# Nanobody substitutions against a bacterial Pleckstrin homology domain-containing protein

The target was a bacterial Pleckstrin homology domain-containing protein from Streptosporangiaceae.

Target sequence: MFQVEIRDGMLVLRHEPWTRLLVGRARTSVPLAAIREVRLVPAPLAEARGLRRGLVVSGFLKVGVWTGLDGVKRLICARRAPGVRIILHRRITGIDELVLSVGDAERLRARIAGVSA

Starting nanobody, numbered sequentially: EVQLLESGGGEVQPGGSLRLSCAASGFTIGYASMSWYRQAPGKQREWVSTIYRSGATTYAESVKGRFTISRDNAKNTLYLQMSSLRAEDTAVYYCAKDVSIIGPTTVRFGNYWGQGTLVTVKP

This is the structural model for those sequences.
């Protein structure tokens, strides 16, 4: 769904072509300073709730930008794999959370924590 | 004990320049991620800039190209060079040491703050 990179104090998601219309961008870039929290989540698909703008394949895939009833805006790229829920400063990024399935969620969390601290 | 002491604030005309300083003690500044924040009257504190341990720098969009964060490891001091100042830059500026709290599943990020220094850009 995307490739993840940490460079120059930025977390960069390069979205694969088939997902770009669903998330509304080719890349998602956030400064590490805009990250408030990184949480390991065993089931990112279960974290995606609210009004849906994107693709849902029940039990397998959720991709898009979702707004919860509480107004929380989430960029979601989730599949049947563990991942992270990243809480952001909305004012800096325009998005409250990233909900992502990633191949090595513990490594990604550690890389974000190591660069920031 | 971590201590951060900002200085260099004052009044300036639009288009002017100031250099803020933050003297750090209780830790080695070069081994920390350090940030500047600001708080305008009646507003929430907002992030301005960060310098990471690697030396990489990031800036809020509103200050990019006008502000430069830097550090002097020999003096254990963080700097913010501000130029092309505008009325909307009027705020109390805070030096911050970035910190993380690492739990079993969650890392939370926060700051250790200084007292702040006032920058006033006259209309």

All structures and effects on binding described here were computed, not measured.

## Round 1: S33V

Valine replaced the binder's Ser33, a CDR1 residue that only grazed target Ser116. The S33V variant showed much poorer predicted binding than the starting design and was dropped. It had no reliable bound pose, and the serine's light contact did not explain so large a loss.

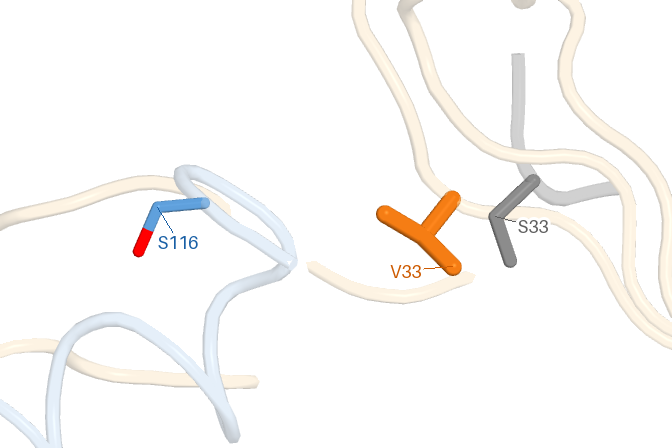
S33V beside target Ser116, with the old side chain in gray, the new one in orange and the target in blue. Each close-up shows one of several predicted models, with close polar atoms joined by dashes; only those that persist from model to model count as bonds in the text.

## Round 2: S33V+N111D

The same valine was paired with aspartate at CDR3 Asn111, which had no stable target contact. For S33V+N111D, predicted affinity declined sharply from the start. The complex again could not be modelled confidently, so the added negative charge offered no apparent rescue.

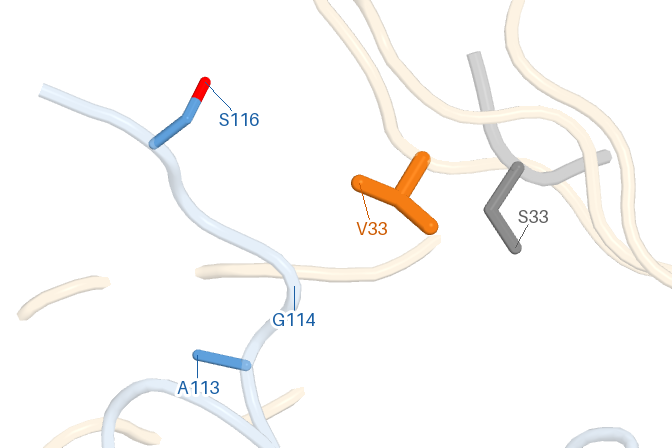
S33V with target Ala113, Gly114 and Ser116.

## Round 3: F109H

Histidine replaced CDR3 Phe109, which lay against target Ile35, Arg36, Ile112, Ala113 and Ser116 and paired its backbone with that of Arg36. The F109H binder was predicted to underperform the start by a wide margin. No dependable pose emerged, but a smaller, polar ring probably suited this largely nonpolar patch poorly.

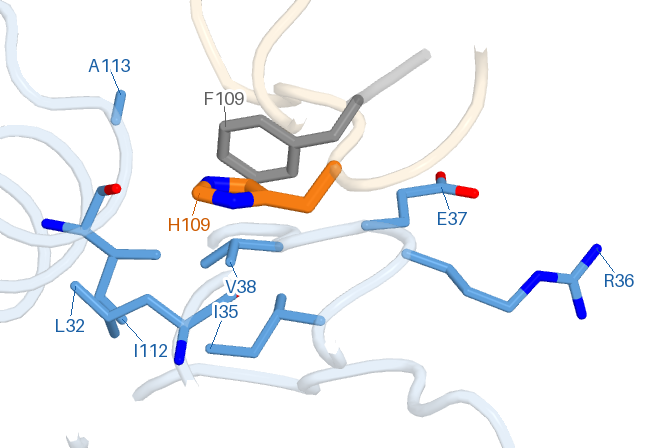
F109H among target residues including Ile35, Arg36, Ile112 and Ala113.

## Round 4: S100F+F109V

In CDR3, Ser100, which brushed target Ala117, became phenylalanine, while Phe109 became valine. The variant showed far poorer computed binding than the start, and its placement was uncertain. Valine may have been too short to fill the ring's space, although crowding at binder position 100 could also have contributed.

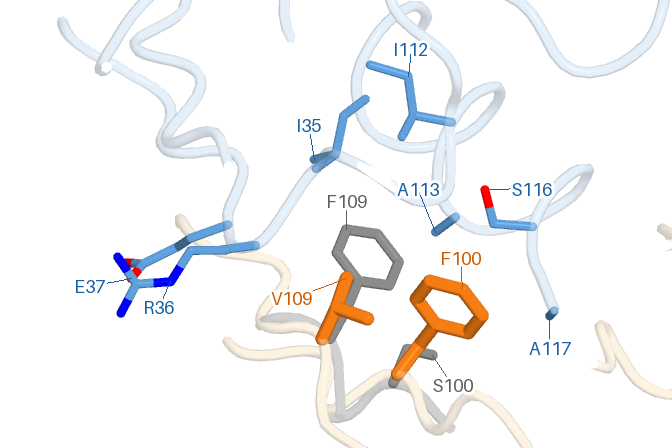
S100F+F109V with target Ile35, Arg36, Ile112, Ala113, Ser116 and Ala117.

## Round 5: D98Q+F109D

CDR3 Asp98, in marginal contact with target Ser116, became glutamine, and the binder's Phe109 became aspartate. For D98Q+F109D, modelled affinity fell far below that of the start, with no trustworthy pose. Burying a carboxylate among the target's isoleucines would likely be costly, though the substitutions were not tested separately.

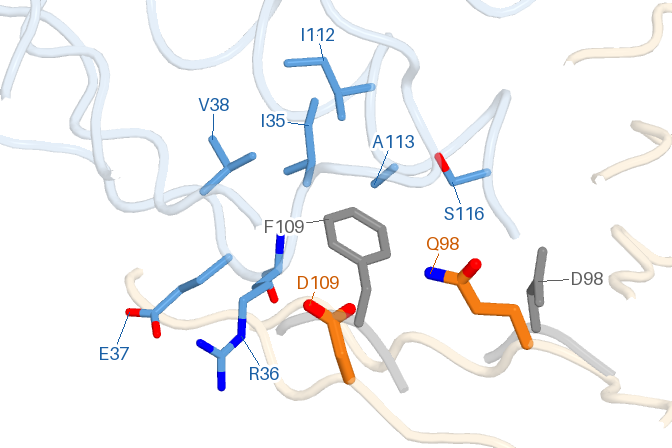
D98Q+F109D laid onto the earlier design's pose, near target Ile35, Arg36, Ile112 and Ser116.

## Round 6: V107A

Alanine replaced CDR3 Val107, which shared a backbone hydrogen bond with target Val38 and rested against target Arg109 and Ala113. The V107A binder greatly underperformed the start in the predictions and could not be placed with confidence. Alanine can form the same backbone bond, so lost packing against the target helix was the likelier cause.

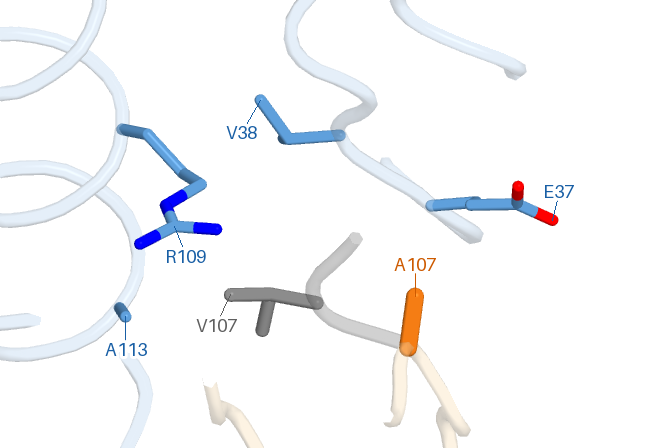
V107A overlaid on the earlier design's pose, with target Glu37, Val38, Arg109 and Ala113.

## Round 7: T106R

CDR3 Thr106, which leaned on target Glu37, became arginine. The T106R variant showed much poorer predicted binding, leaving the start as the best design so far. No reliable pose was found. Threonine's preference for an extended backbone may have mattered, or target Arg39 and Arg109 may have repelled the new charge.

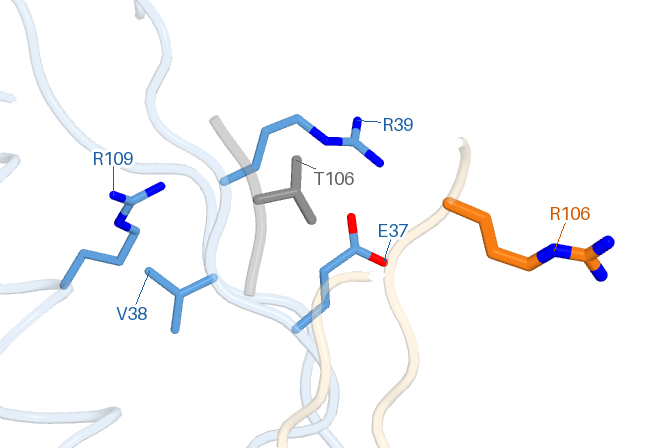
T106R superimposed on the earlier design's pose, with target Glu37, Val38, Arg39 and Arg109.

## Round 8: S100A

Alanine replaced CDR3 Ser100, removing a hydroxyl at the edge of target Ala117. For S100A, predicted affinity improved greatly, and the variant became the best design so far. Ala100 lightly touched target Ala113 and Ala117, while binder Arg53 lost its packing against the latter. A small nonpolar group plausibly suited these alanines, though such faint contacts hardly explained the size of the gain.

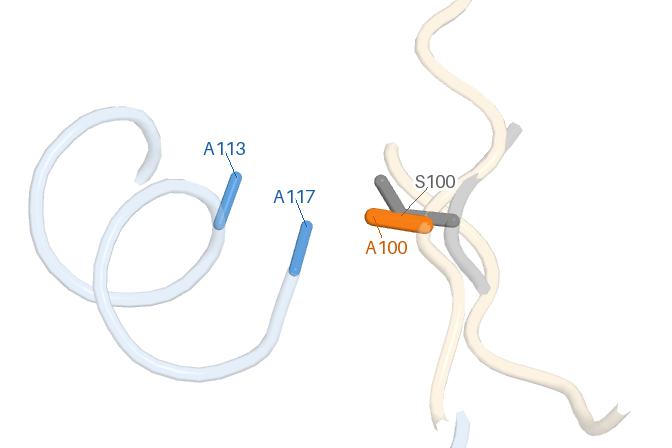
S100A beside target Ala113 and Ala117.

## Round 9: G103S+T105Y

On the S100A background, CDR3 Gly103 became serine and Thr105 became tyrosine. Both original backbones hydrogen-bonded to target Arg109, and that of Thr105 also paired with target Leu40. This binder was predicted to fall far short of the best design so far. Ser103 kept its bond, while Tyr105 held Leu40 but lost Arg109. Either substitution could have strained the loop.

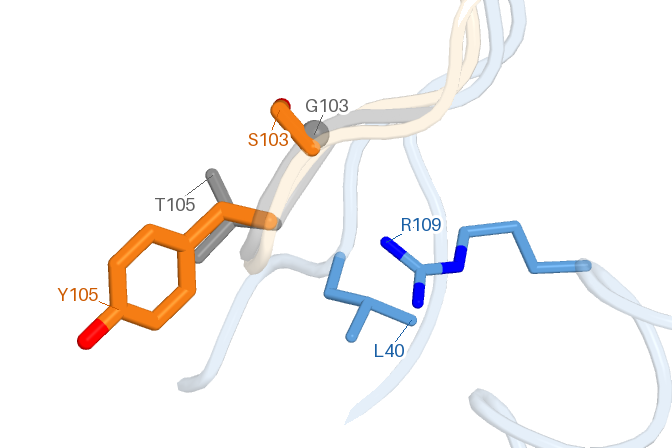
G103S+T105Y with target Leu40 and Arg109.

## Round 10: Y52L+F109Y

Leucine replaced CDR2 Tyr52, which contacted target Gly9, Leu32 and Val115 and hydrogen-bonded to the backbone of target Ala33. The binder's Phe109 also became tyrosine. The variant showed much poorer modelled binding than the best design so far and lacked a dependable pose. Losing the CDR2 ring, forcing a hydroxyl into the nonpolar patch, or both may have been responsible.

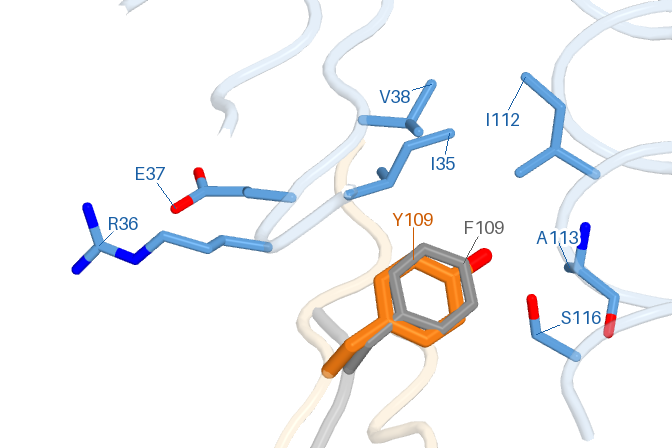
F109Y with target Ile35, Arg36, Val38, Ile112, Ala113 and Ser116.

## Round 11: Y31R+F109P

CDR1 Tyr31, which made no lasting target contact, became arginine, and CDR3 Phe109 became proline. For Y31R+F109P, computed affinity declined steeply from the best design so far, and the bound arrangement was uncertain. Proline lacks both an aromatic ring and a backbone NH for pairing with target Arg36, making it a plausible but unisolated cause.

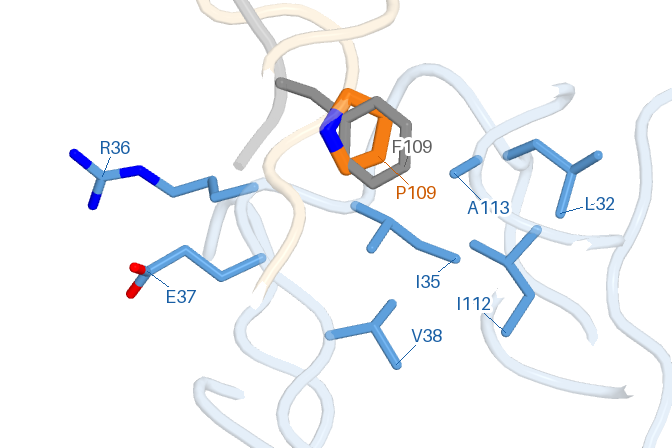
F109P near target Leu32, Ile35, Arg36, Ile112 and Ala113.

## Round 12: Y31D+S33T

In CDR1, the noncontacting Tyr31 became aspartate, and Ser33, which skimmed target Val115, Ser116 and Ala117, became threonine. The binder was predicted to outperform the best design so far, and both substitutions were carried forward with S100A.

Thr33 hydrogen-bonded to the backbone of target Val115 and settled against Ser116. Binder Asp31 made no steady contact, and binder Gln44 lost a hydrogen bond to target Arg91. The new contacts pointed toward the threonine, but neither substitution was tested alone.

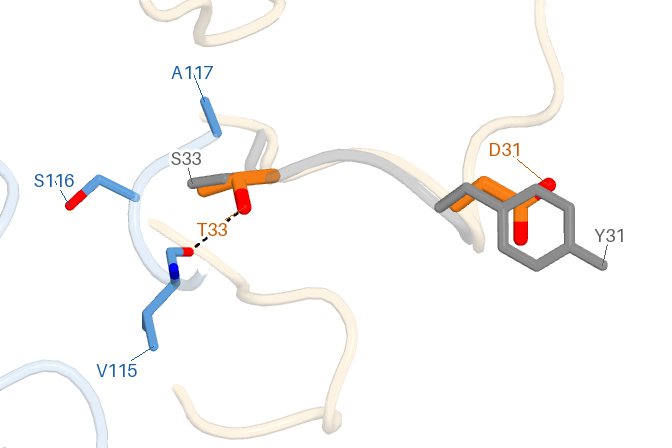
Y31D+S33T with target Val115, Ser116 and Ala117.

## Round 13: Y52N

Asparagine replaced CDR2 Tyr52, which now hydrogen-bonded to the backbone of target Gly9 and lay against Gly9, Leu32 and Val115. The Y52N variant showed far poorer predicted binding than the best design so far. Its pose was unreliable, but a short amide probably could not cover the surface that the ring had.

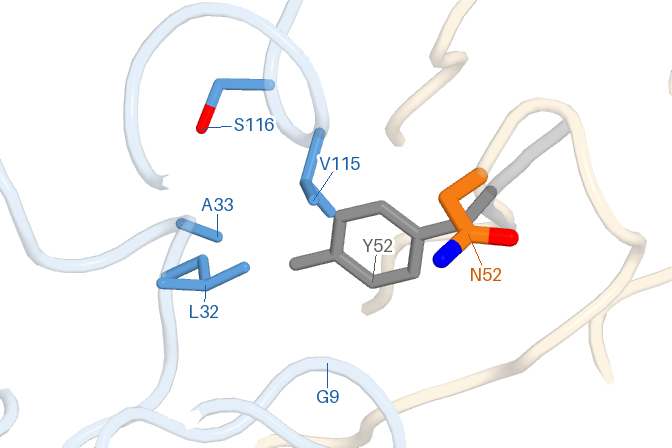
Y52N with target Gly9, Leu32, Ala33, Val115 and Ser116.

## Round 14: D98R

CDR3 Asp98, which scarcely reached target Ser116 and Ala117, became arginine. For D98R, predicted affinity improved, making this the best design so far.

Arg98 hydrogen-bonded to the backbones of target Leu32, Ala33, Ile35 and Ser116 and packed against Ala33 and Ala117. Its length and donor-rich tip likely let it bridge carbonyls that aspartate could not bond to. Binder Thr33 shifted its bond from target Val115 to Ser116, and binder Thr50 and Thr58 gained contact with target Ala33 and Pro31, respectively. Binder Tyr52 lost touch with target Val115, and binder Thr105 lost its bond to target Arg109.

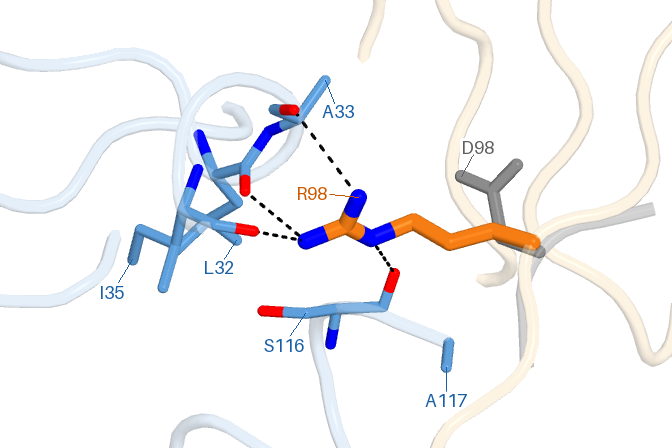
D98R with target Leu32, Ala33, Ile35, Ser116 and Ala117.

## Round 15: A56R+R108Q

CDR2 Ala56, which touched target Asp8, became arginine. CDR3 Arg108, salt-bridged to target Glu37 but close to the like charge of target Arg39, became glutamine. This binder was predicted to trail the best design so far by a wide margin.

Arg56 formed a salt bridge with target Asp8, Gln108 packed against and hydrogen-bonded to target Glu37, and binder Thr58 left target Pro31. The new charge pair may have been worth less than the old one, though the separate effects were unknown.

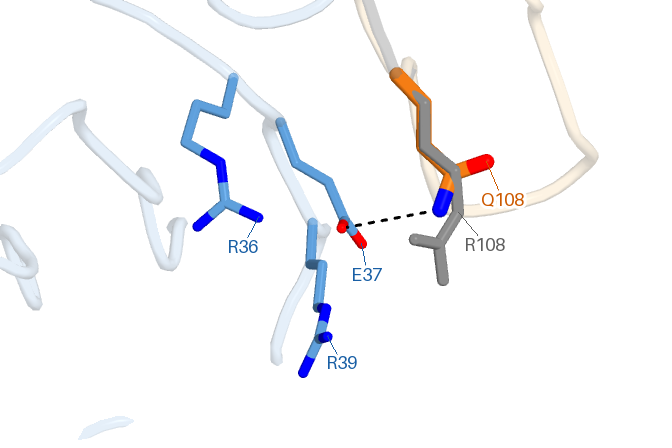
R108Q beside target Arg36, Glu37 and Arg39.

## Round 16: R53P+R108Y

Proline replaced CDR2 Arg53, which hydrogen-bonded to the backbones of target Gly114 and Ala117, and tyrosine replaced the binder's salt-bridging Arg108. The variant showed much poorer computed binding than the best design so far.

Pro53 made no stable contact, and Tyr108 merely rested on target Glu37. Binder Thr33, Trp47 and Thr58 each lost some packing, although Thr105 regained its bond to target Arg109. Losing either arginine's polar contacts could have driven the decline.

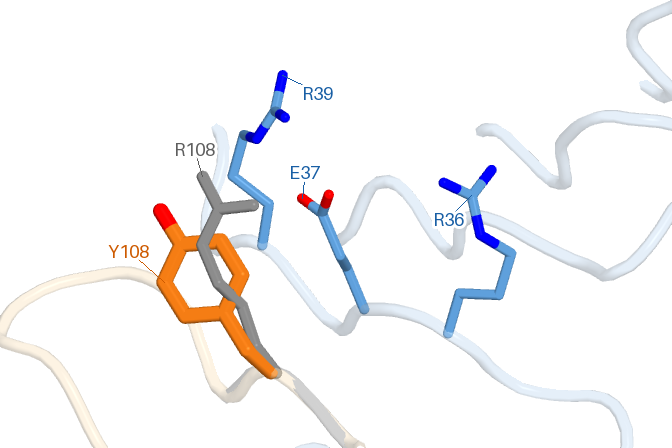
R108Y beside target Arg36, Glu37 and Arg39.

## Round 17: T33V+V99T

Valine replaced CDR1 Thr33, which hydrogen-bonded to the backbone of target Ser116 and packed against Ser116 and Ala117. CDR3 Val99, just touching target Ala117, became threonine. For T33V+V99T, predicted affinity held about steady, and the best design so far was retained.

Val33 kept the packing without the bond, and Thr99 still grazed target Ala117. Binder Thr58 and Arg108 lost packing against target Pro31 and Glu37, respectively. The hydroxyl at binder position 33 seemed dispensable here, and the contrast with round 1 suggested that tolerance of valine depended on the surrounding residues.

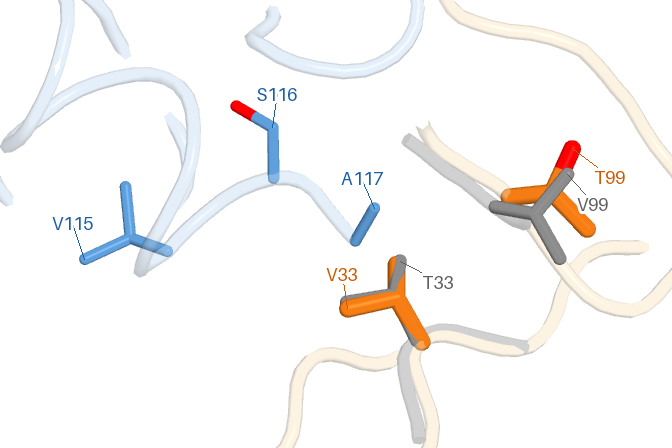
T33V+V99T with target Val115, Ser116 and Ala117.

## Final design: Y31D+S33T+D98R+S100A

The round 14 variant was the best overall. Its interface was confidently modelled, and its predicted binding was far better than that of the start.

Final sequence: EVQLLESGGGEVQPGGSLRLSCAASGFTIGDATMSWYRQAPGKQREWVSTIYRSGATTYAESVKGRFTISRDNAKNTLYLQMSSLRAEDTAVYYCAKRVAIIGPTTVRFGNYWGQGTLVTVKP

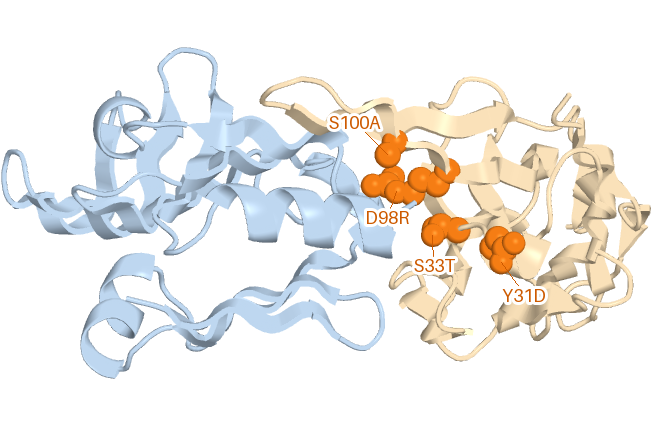
The final complex, with the target in pale blue, the binder in pale orange and the side chains that differ from the start as orange spheres.

## What the target wanted from a binder

The predictions favored an extended CDR3 whose Thr105, Val107 and Phe109 backbones paired with target Leu40, Val38 and Arg36. Single substitutions supported keeping the binder's nonpolar Phe109 and Val107, its Thr106 and its aromatic Tyr52. They also favored a small alanine at binder position 100 and an arginine at 98 that reached the target's backbone.

Evidence from paired substitutions was less certain. It supported keeping binder Arg108 opposite target Glu37, binder Arg53 near the target's C-terminus, and Gly103 and Thr105 in CDR3. In CDR1, threonine at 33 fared well alongside Asp31, whereas valine was tolerated only in a later background.

The predictions argued against replacing binder Phe109, shrinking Tyr52 or Val107, placing arginine at 106, or trading the salt bridge to target Glu37 for one to Asp8.